A tyrosine on one helix of the target, a Sel1 repeat family protein from Gammaproteobacteria, meets side chains from two helices of an 86-residue minibinder. Beside it lies a largely hydrophobic patch bordered by charged residues. All structures and binding effects described here are computed, and none comes from experiment.

Target sequence: MALSAVSVTPLAIASGSECDRLASIAADPDHQATPVDYGGIDGARVIEVCGQAVFEFPENGRYWVQLGRGYLKLDRGQAMLEAFEKARELQYPVAWFALAVVYHTGNGIPQADLSLAETLYQDAYRRGVGYAALGLARLYDEPESPFFDLEKSDVWQSRFDALFNRLG

Starting binder sequence: MSESEKRIKKLAKELVELLKSGKATPNEVAKIAEEKTNNEEELRELLDELEKLRKEQDPETRKLIFQAIGLLALWYPISYKPSRKN

Modelled complex:
Amino acid sequence: MALSAVSVTPLAIASGSECDRLASIAADPDHQATPVDYGGIDGARVIEVCGQAVFEFPENGRYWVQLGRGYLKLDRGQAMLEAFEKARELQYPVAWFALAVVYHTGNGIPQADLSLAETLYQDAYRRGVGYAALGLARLYDEPESPFFDLEKSDVWQSRFDALFNRLG
Amino acid sequence: MSESEKRIKKLAKELVELLKSGKATPNEVAKIAEEKTNNEEELRELLDELEKLRKEQDPETRKLIFQAIGLLALWYPISYKPSRKN
Repeated sequence: MALSAVSVTPLAIASGSECDRLASIAADPDHQATPVDYGGIDGARVIEVCGQAVFEFPENGRYWVQLGRGYLKLDRGQAMLEAFEKARELQYPVAWFALAVVYHTGNGIPQADLSLAETLYQDAYRRGVGYAALGLARLYDEPESPFFDLEKSDVWQSRFDALFNRLG
Repeated sequence: MSESEKRIKKLAKELVELLKSGKATPNEVAKIAEEKTNNEEELRELLDELEKLRKEQDPETRKLIFQAIGLLALWYPISYKPSRKN
């Protein structure tokens, strides 16, 4: 009878909650720990811990998105995309937002894709990710963009402000 | 202008020069920005200054500045309103 030997080790269980503590995303409506800003992300530590979390819980999309943040912090663009895409395949809502930001900014990829970013933000917003409104507002307020439209930008900014009044 | 505002304006110019000269990546600039600001209000002031400077730059430098802003602002809710004029 191999009951306890087959389940999970204490480290495997701890890796999930530790991944949440190290890399929870403010934009994620289902974050399980206090969100961590850019300066608080220890990329190497996140990759180690959240990597173990996805190994033990491969169907948990939250851990995949959080792992991707670690790769982003270390400029590991391909691994970042693979992690974010896996979370989207698992239908985890903030994954659409994460991918939208990547294609919007170009961080970690060869070239931005603003058309794809717009679609991903719209999908994220429909899936309950309110931060996507901020993303769209900024997308429409870029003079060099084919999407430049200050009227649309103002609409999306107002939607974000109504949801997330963070001004001090 | 406050002493903090003067310090933040100077920091913003230094960060743009690091990006423009290639001496730092957007990821490295975002790290410096977090280390050199003392609170969320100072970070917001820095992001506002970076956005003003971004609009005055060549296209390549504009991209690098926006990538740093994206790391700092789009993942965590620091709301700021980019300037539409200098």

The tyrosine is target Y38. The starting binder reaches it from helix 2, through N27 and A30, and from helix 4, through L71 and L72. The loop after helix 4 lays binder L74, W75, Y76 and P77 across the neighboring surface. Every substitution is in the binder, and each variant is compared with the working design, initially the starting sequence.

The first variant combines W to F at position 75 with R to K at position 84, both in that loop. The tryptophan lies against target I25, L72, F84, A98 and V101, and the arginine forms salt bridges with target D141 and D154. The variant is predicted to bind much more weakly. Phenylalanine retains only target L72 and V101, lysine finds no lasting partner, and the binder shifts. Lost hydrophobic burial and lost charge pairing could both contribute.

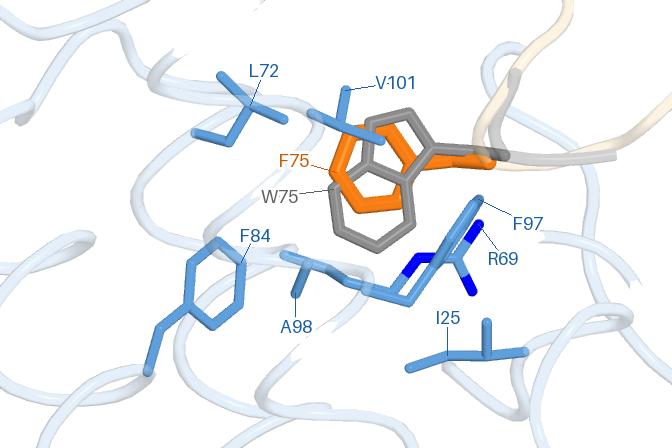
W to F at position 75 near target L72, F84 and V101, with the old side chain gray, the new one orange and target residues blue. In every panel, a dashed line is a polar contact in that particular model; the discussion ignores those that don't recur across predictions.

Next comes P to K at position 77, where the loop proline rests against target A26 and Y131. This is predicted to impair binding severely. Lysine makes a backbone hydrogen bond to Y131 but gives up the packing, and binder W75 loses target I25. The rigid proline ring may hold the loop in a shape that seats the tryptophan.

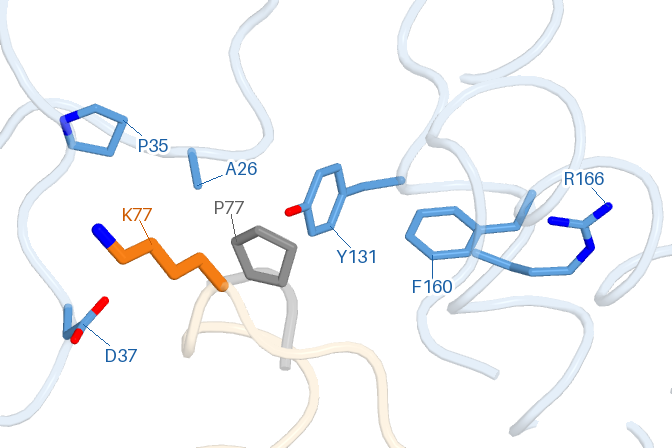
P to K at position 77, with target A26, D37 and Y131.

Y to N at position 76 is paired with K to R at position 85. The loop tyrosine touches target V36 and D37, while the lysine, farther along, has no persistent contact. Together they are predicted to improve binding, and both enter the working design. Asparagine stays against D37, and arginine remains free. A small polar group may suit this acidic neighbor better than an aromatic ring, although neither substitution is tested alone.

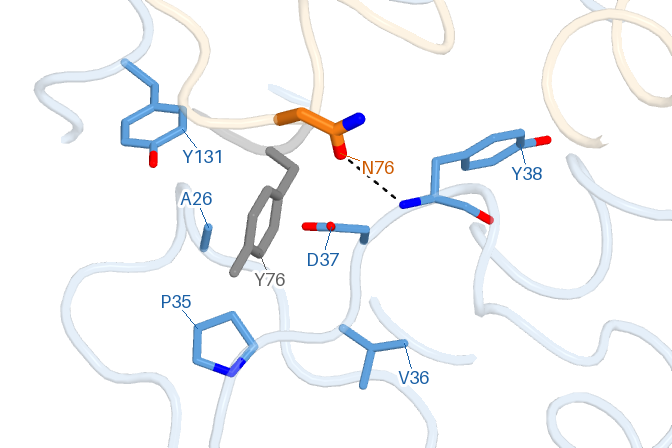
Y to N at position 76, with target V36, D37 and Y38.

P to I at position 77 replaces the proline, which now leans only on target Y131. The resulting binder is predicted to bind far more weakly. Isoleucine reaches target A27, F97 and Y131, but binder W75 loses target I25 and F97 while gaining Y38. As with lysine, the tryptophan's contacts change, suggesting that loop geometry matters more here than added hydrophobic surface.

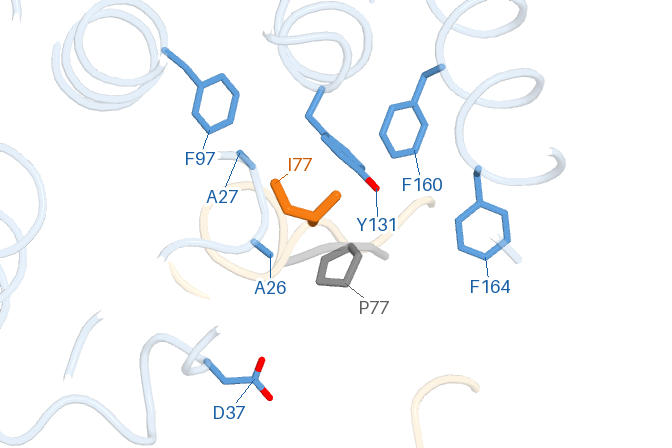
P to I at position 77, with target A27, F97 and Y131.

Another variant carries E to D at position 34 in helix 2 and R to L at position 62 in helix 4. The glutamate hydrogen-bonds to the backbone of target G39, and the arginine pairs with target E144. Predicted binding is essentially unchanged, so neither is adopted. Aspartate still touches G39 but keeps a negative charge near target D37, and leucine makes no regular contact. The E144 salt bridge appears dispensable.

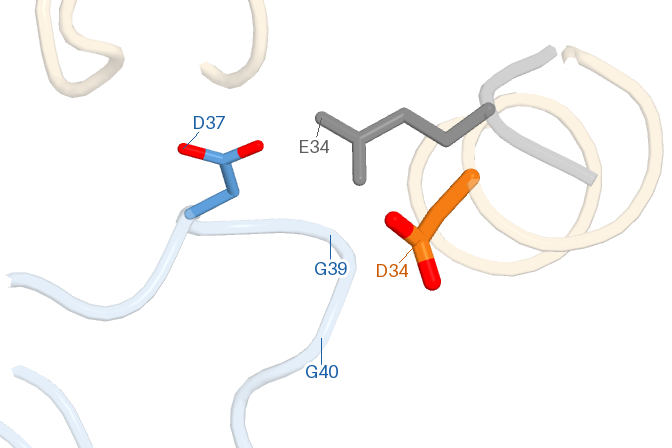
E to D at position 34, with target D37, G39 and G40.

N to A at position 27 is combined with P to I at position 77. The helix 2 asparagine hydrogen-bonds to target Y38 and D75 and to the backbone of target L72 and K73, while the proline meets target Y131. The pair is predicted to impair binding greatly, and no reliable bound arrangement emerges. Alanine cannot make the amide's hydrogen bonds, but the isoleucine is already costly alone, so the asparagine's share is uncertain.

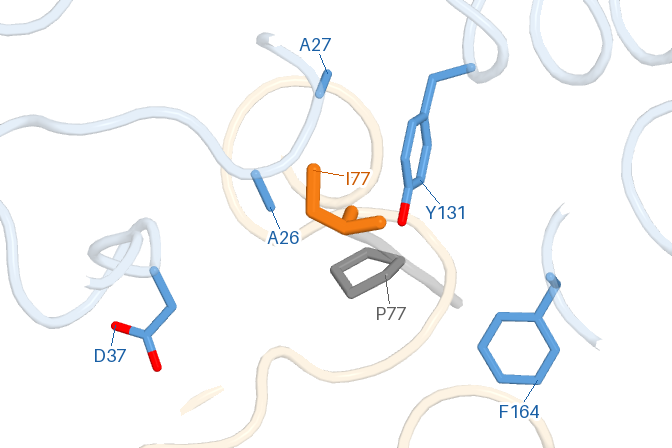
P to I at position 77, with target A26, A27 and Y131.

The next variant has A to S at position 73 and P to R at position 82. The alanine, at the end of helix 4, accepts a backbone hydrogen bond from target R138, and the loop proline only grazes target D141 and S153. This design is predicted to bind more tightly and becomes the working design. Serine hydrogen-bonds to R138, arginine has no settled partner, and binder W75 gains target Y38. A hydroxyl is a plausible match for the guanidinium of R138, but the effect belongs to the pair.

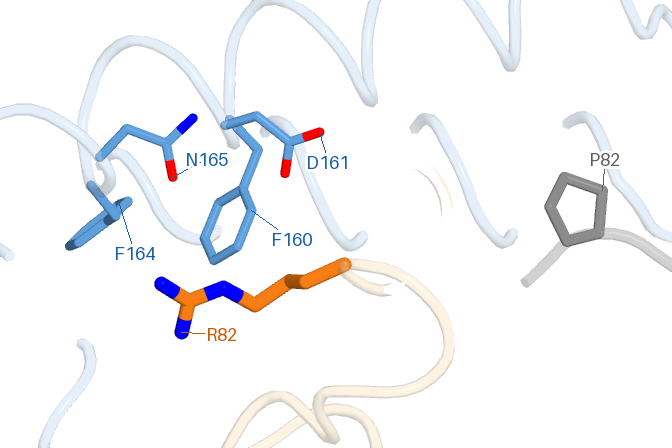
P to R at position 82, with the old binder laid onto the new pose, near target F160, D161 and F164.

W to F at position 75 returns, now with R to P at position 85. The tryptophan spans target I25, Y38, R69, L72, F97, A98 and V101, whereas the arginine is unengaged. Binding is predicted to be far weaker. Phenylalanine covers only target L72, A98 and V101, and proline contributes no contact. Both phenylalanine variants include a second substitution, but their shared loss of packing suggests that this patch needs the larger indole ring.

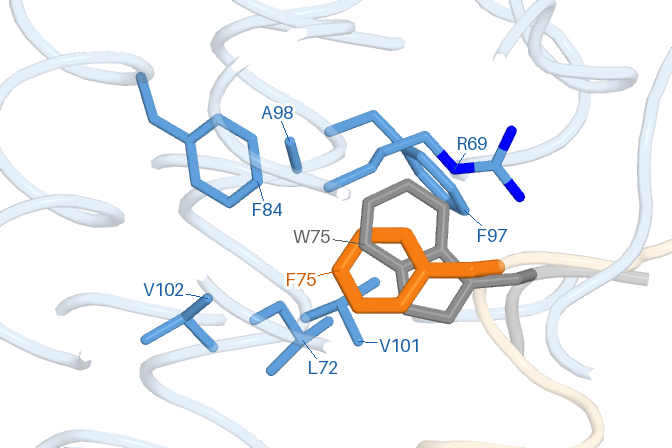
W to F at position 75, with target R69, L72, F97, A98 and V101.

E to H at position 34 alters a glutamate that by now only brushes target D37, G39 and G40. The substitution is predicted to improve binding and is carried forward. Histidine settles against G39 and G40, where the absence of side chains leaves room for a flat ring. It also removes a negative charge near D37, which the earlier aspartate did not, and either feature may help.

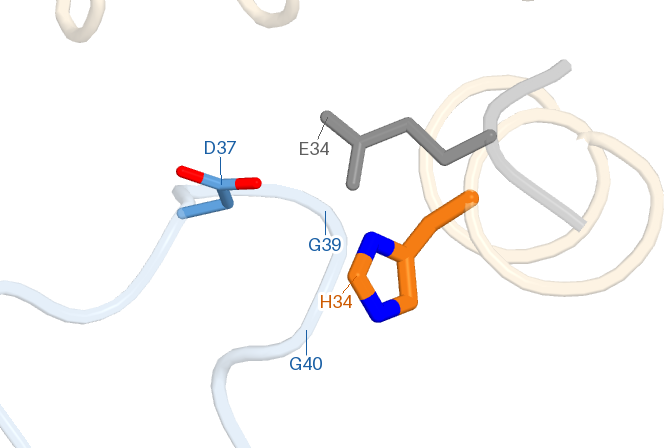
E to H at position 34, with target D37, G39 and G40.

K to D at position 31 in helix 2 accompanies L to V at position 47 in helix 3. The lysine makes glancing contact with target G39 and K73, and the leucine has no regular target partner. The variant is predicted to bind about as tightly as the working design and is set aside. Aspartate forms a salt bridge with K73, while valine stays out of the interface. The cost of stripping water from both charges may offset their attraction.

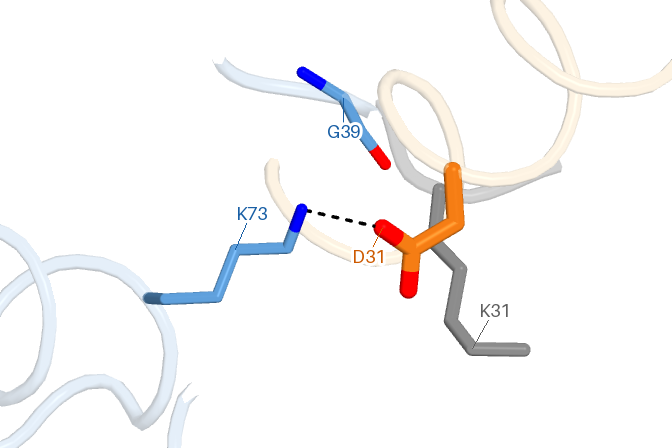
K to D at position 31, with target G39 and K73.

R to K at position 54 in helix 3 is tested with L to I at position 71 in helix 4. The arginine does not engage the target, but the leucine nestles among target Y38, L72 and N107. These substitutions are predicted to impair binding sharply. Lysine likewise stays clear, and isoleucine keeps Y38 and N107 while trading target L72 for T105. Branching close to the backbone may fit this spot poorly, though an indirect effect of the lysine cannot be excluded.

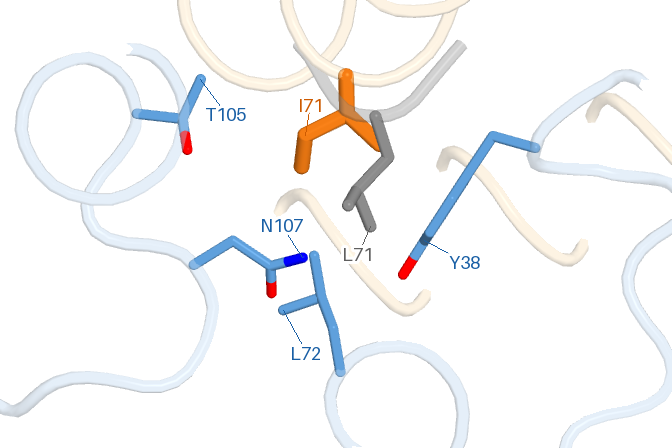
L to I at position 71, with target Y38, L72, T105 and N107.

L to V at position 47 is then made alone, at a leucine outside the interface. Predicted binding hardly changes, and the leucine stays. Valine also misses the target. Elsewhere, binder R82 gains a salt bridge with target D154 and binder N76 loses a hydrogen bond to target D37, without evident net effect.

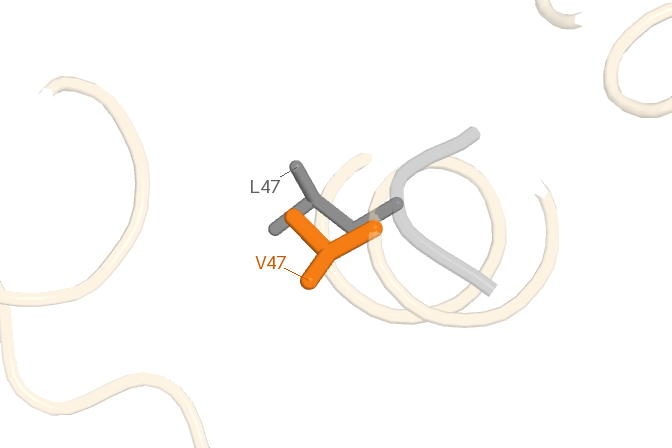
L to V at position 47, with no target residue close enough to draw.

K to D at position 31, the lysine skimming target G39 and K73, is next joined by L to R at position 43, a helix 3 leucine with no stable target contact. No appreciable change in binding is predicted, and the working design stands. Aspartate again pairs with K73, while arginine approaches target D37 only marginally, probably too loosely to matter.

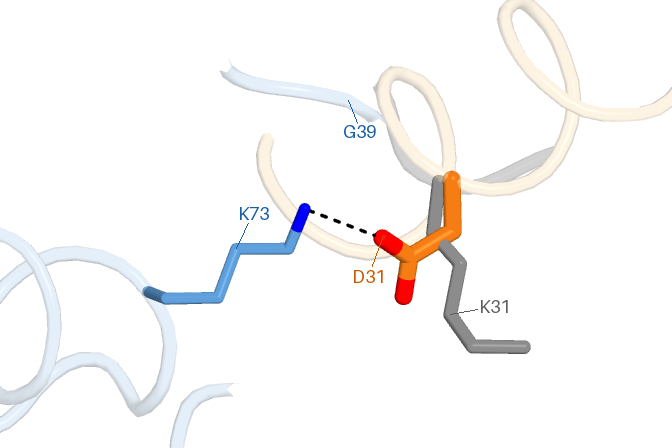
K to D at position 31, with target G39 and K73.

L to R at position 43 also appears with Q to S at position 57, in the loop after helix 3. Neither original residue holds on to the target. The variant is predicted to bind about equally well and is not retained. Both replacements remain unengaged, consistent with positions that contribute little to the interface.

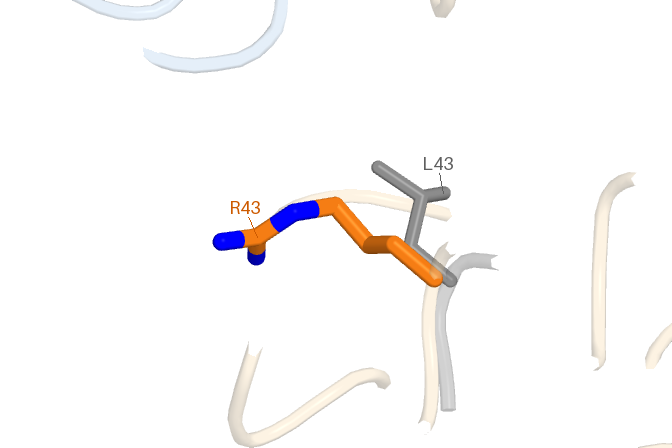
L to R at position 43, with no target residue near enough to show.

A further variant unites K to D at position 31 with Q to S at position 57. The lysine sits at the fringe of target G39 and K73, and the glutamine has no target partner. Predicted binding stays level, and neither substitution is kept. The aspartate's salt bridge to K73 recurs and serine remains free, so the charge pair again seems to add little.

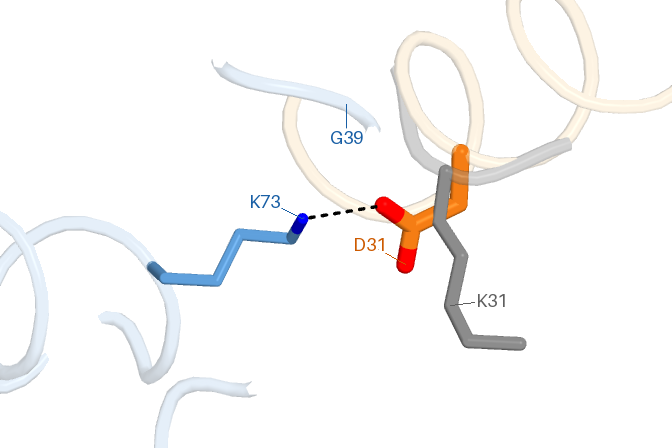
K to D at position 31, beside target G39 and K73.

K to D at position 31 is also combined with A to V at position 68 in helix 4. The lysine lightly contacts target G39 and K73, and the alanine has no sustained contact. Binding is predicted to be much the same, leaving the working design as it is. Aspartate bridges to K73 and valine finds no partner. Binder N27 loses its hydrogen bond to target D75 but gains one to the K73 backbone, suggesting that its network can rearrange.

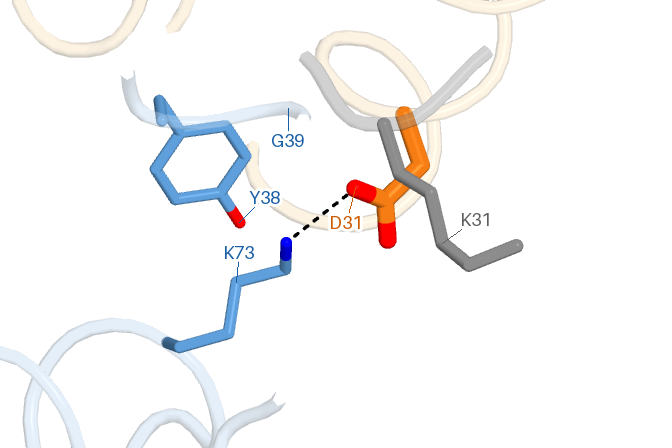
K to D at position 31, with target Y38, G39 and K73.

L to D at position 74 is made with Y to Q at position 80, both in the loop after helix 4. The leucine lies against target V101 and R138, and the tyrosine also rests on R138. The variant is predicted to bind much more weakly. Aspartate forms a salt bridge with R138 but places a charge beside V101, and glutamine merely grazes target Q157. Binder W75 loses target L72, F97 and V101 while gaining F84. The new charge pair probably cannot repay this disturbed packing, although the two substitutions are not separated.

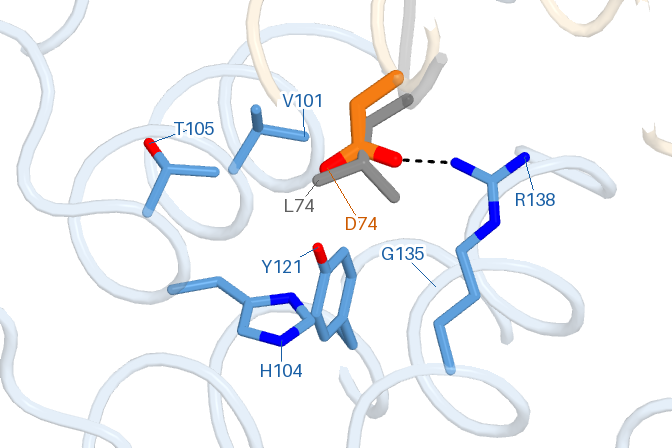
L to D at position 74, with target V101, H104, T105 and R138.

The best design overall carries E to H at position 34, A to S at position 73, Y to N at position 76, P to R at position 82 and K to R at position 85. It is predicted to bind much more tightly than the starting binder, with a confidently modelled interface.

Final binder sequence: MSESEKRIKKLAKELVELLKSGKATPNEVAKIAHEKTNNEEELRELLDELEKLRKEQDPETRKLIFQAIGLLSLWNPISYKRSRRN

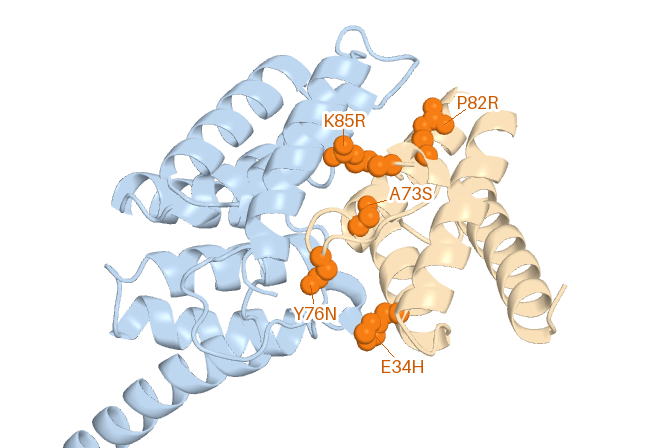
The whole final complex, with the target pale blue, the binder pale orange and side chains that differ from the start as orange spheres.

For this target, the predictions favor a hydrophobic center built on binder W75, whose broad ring covers the patch around target L72, F97, A98 and V101. They favor leucines at binder positions 71 and 74, proline at 77 against target Y131, and tyrosine at 80 along target R138. Binder F66 and Q67 extend the interface around target T105, though neither is varied.

Around this center, the predictions favor uncharged polar groups: binder N27 by target Y38 and D75, H34 over target G39 and G40, S73 by target R138, and N76 by target D37. Of these, only the histidine's benefit is isolated. They argue against replacing the proline at binder position 77 and, from paired substitutions, against a smaller ring at 75, isoleucine at 71 or a negative charge at 74. An added salt bridge to target K73 brings no predicted gain.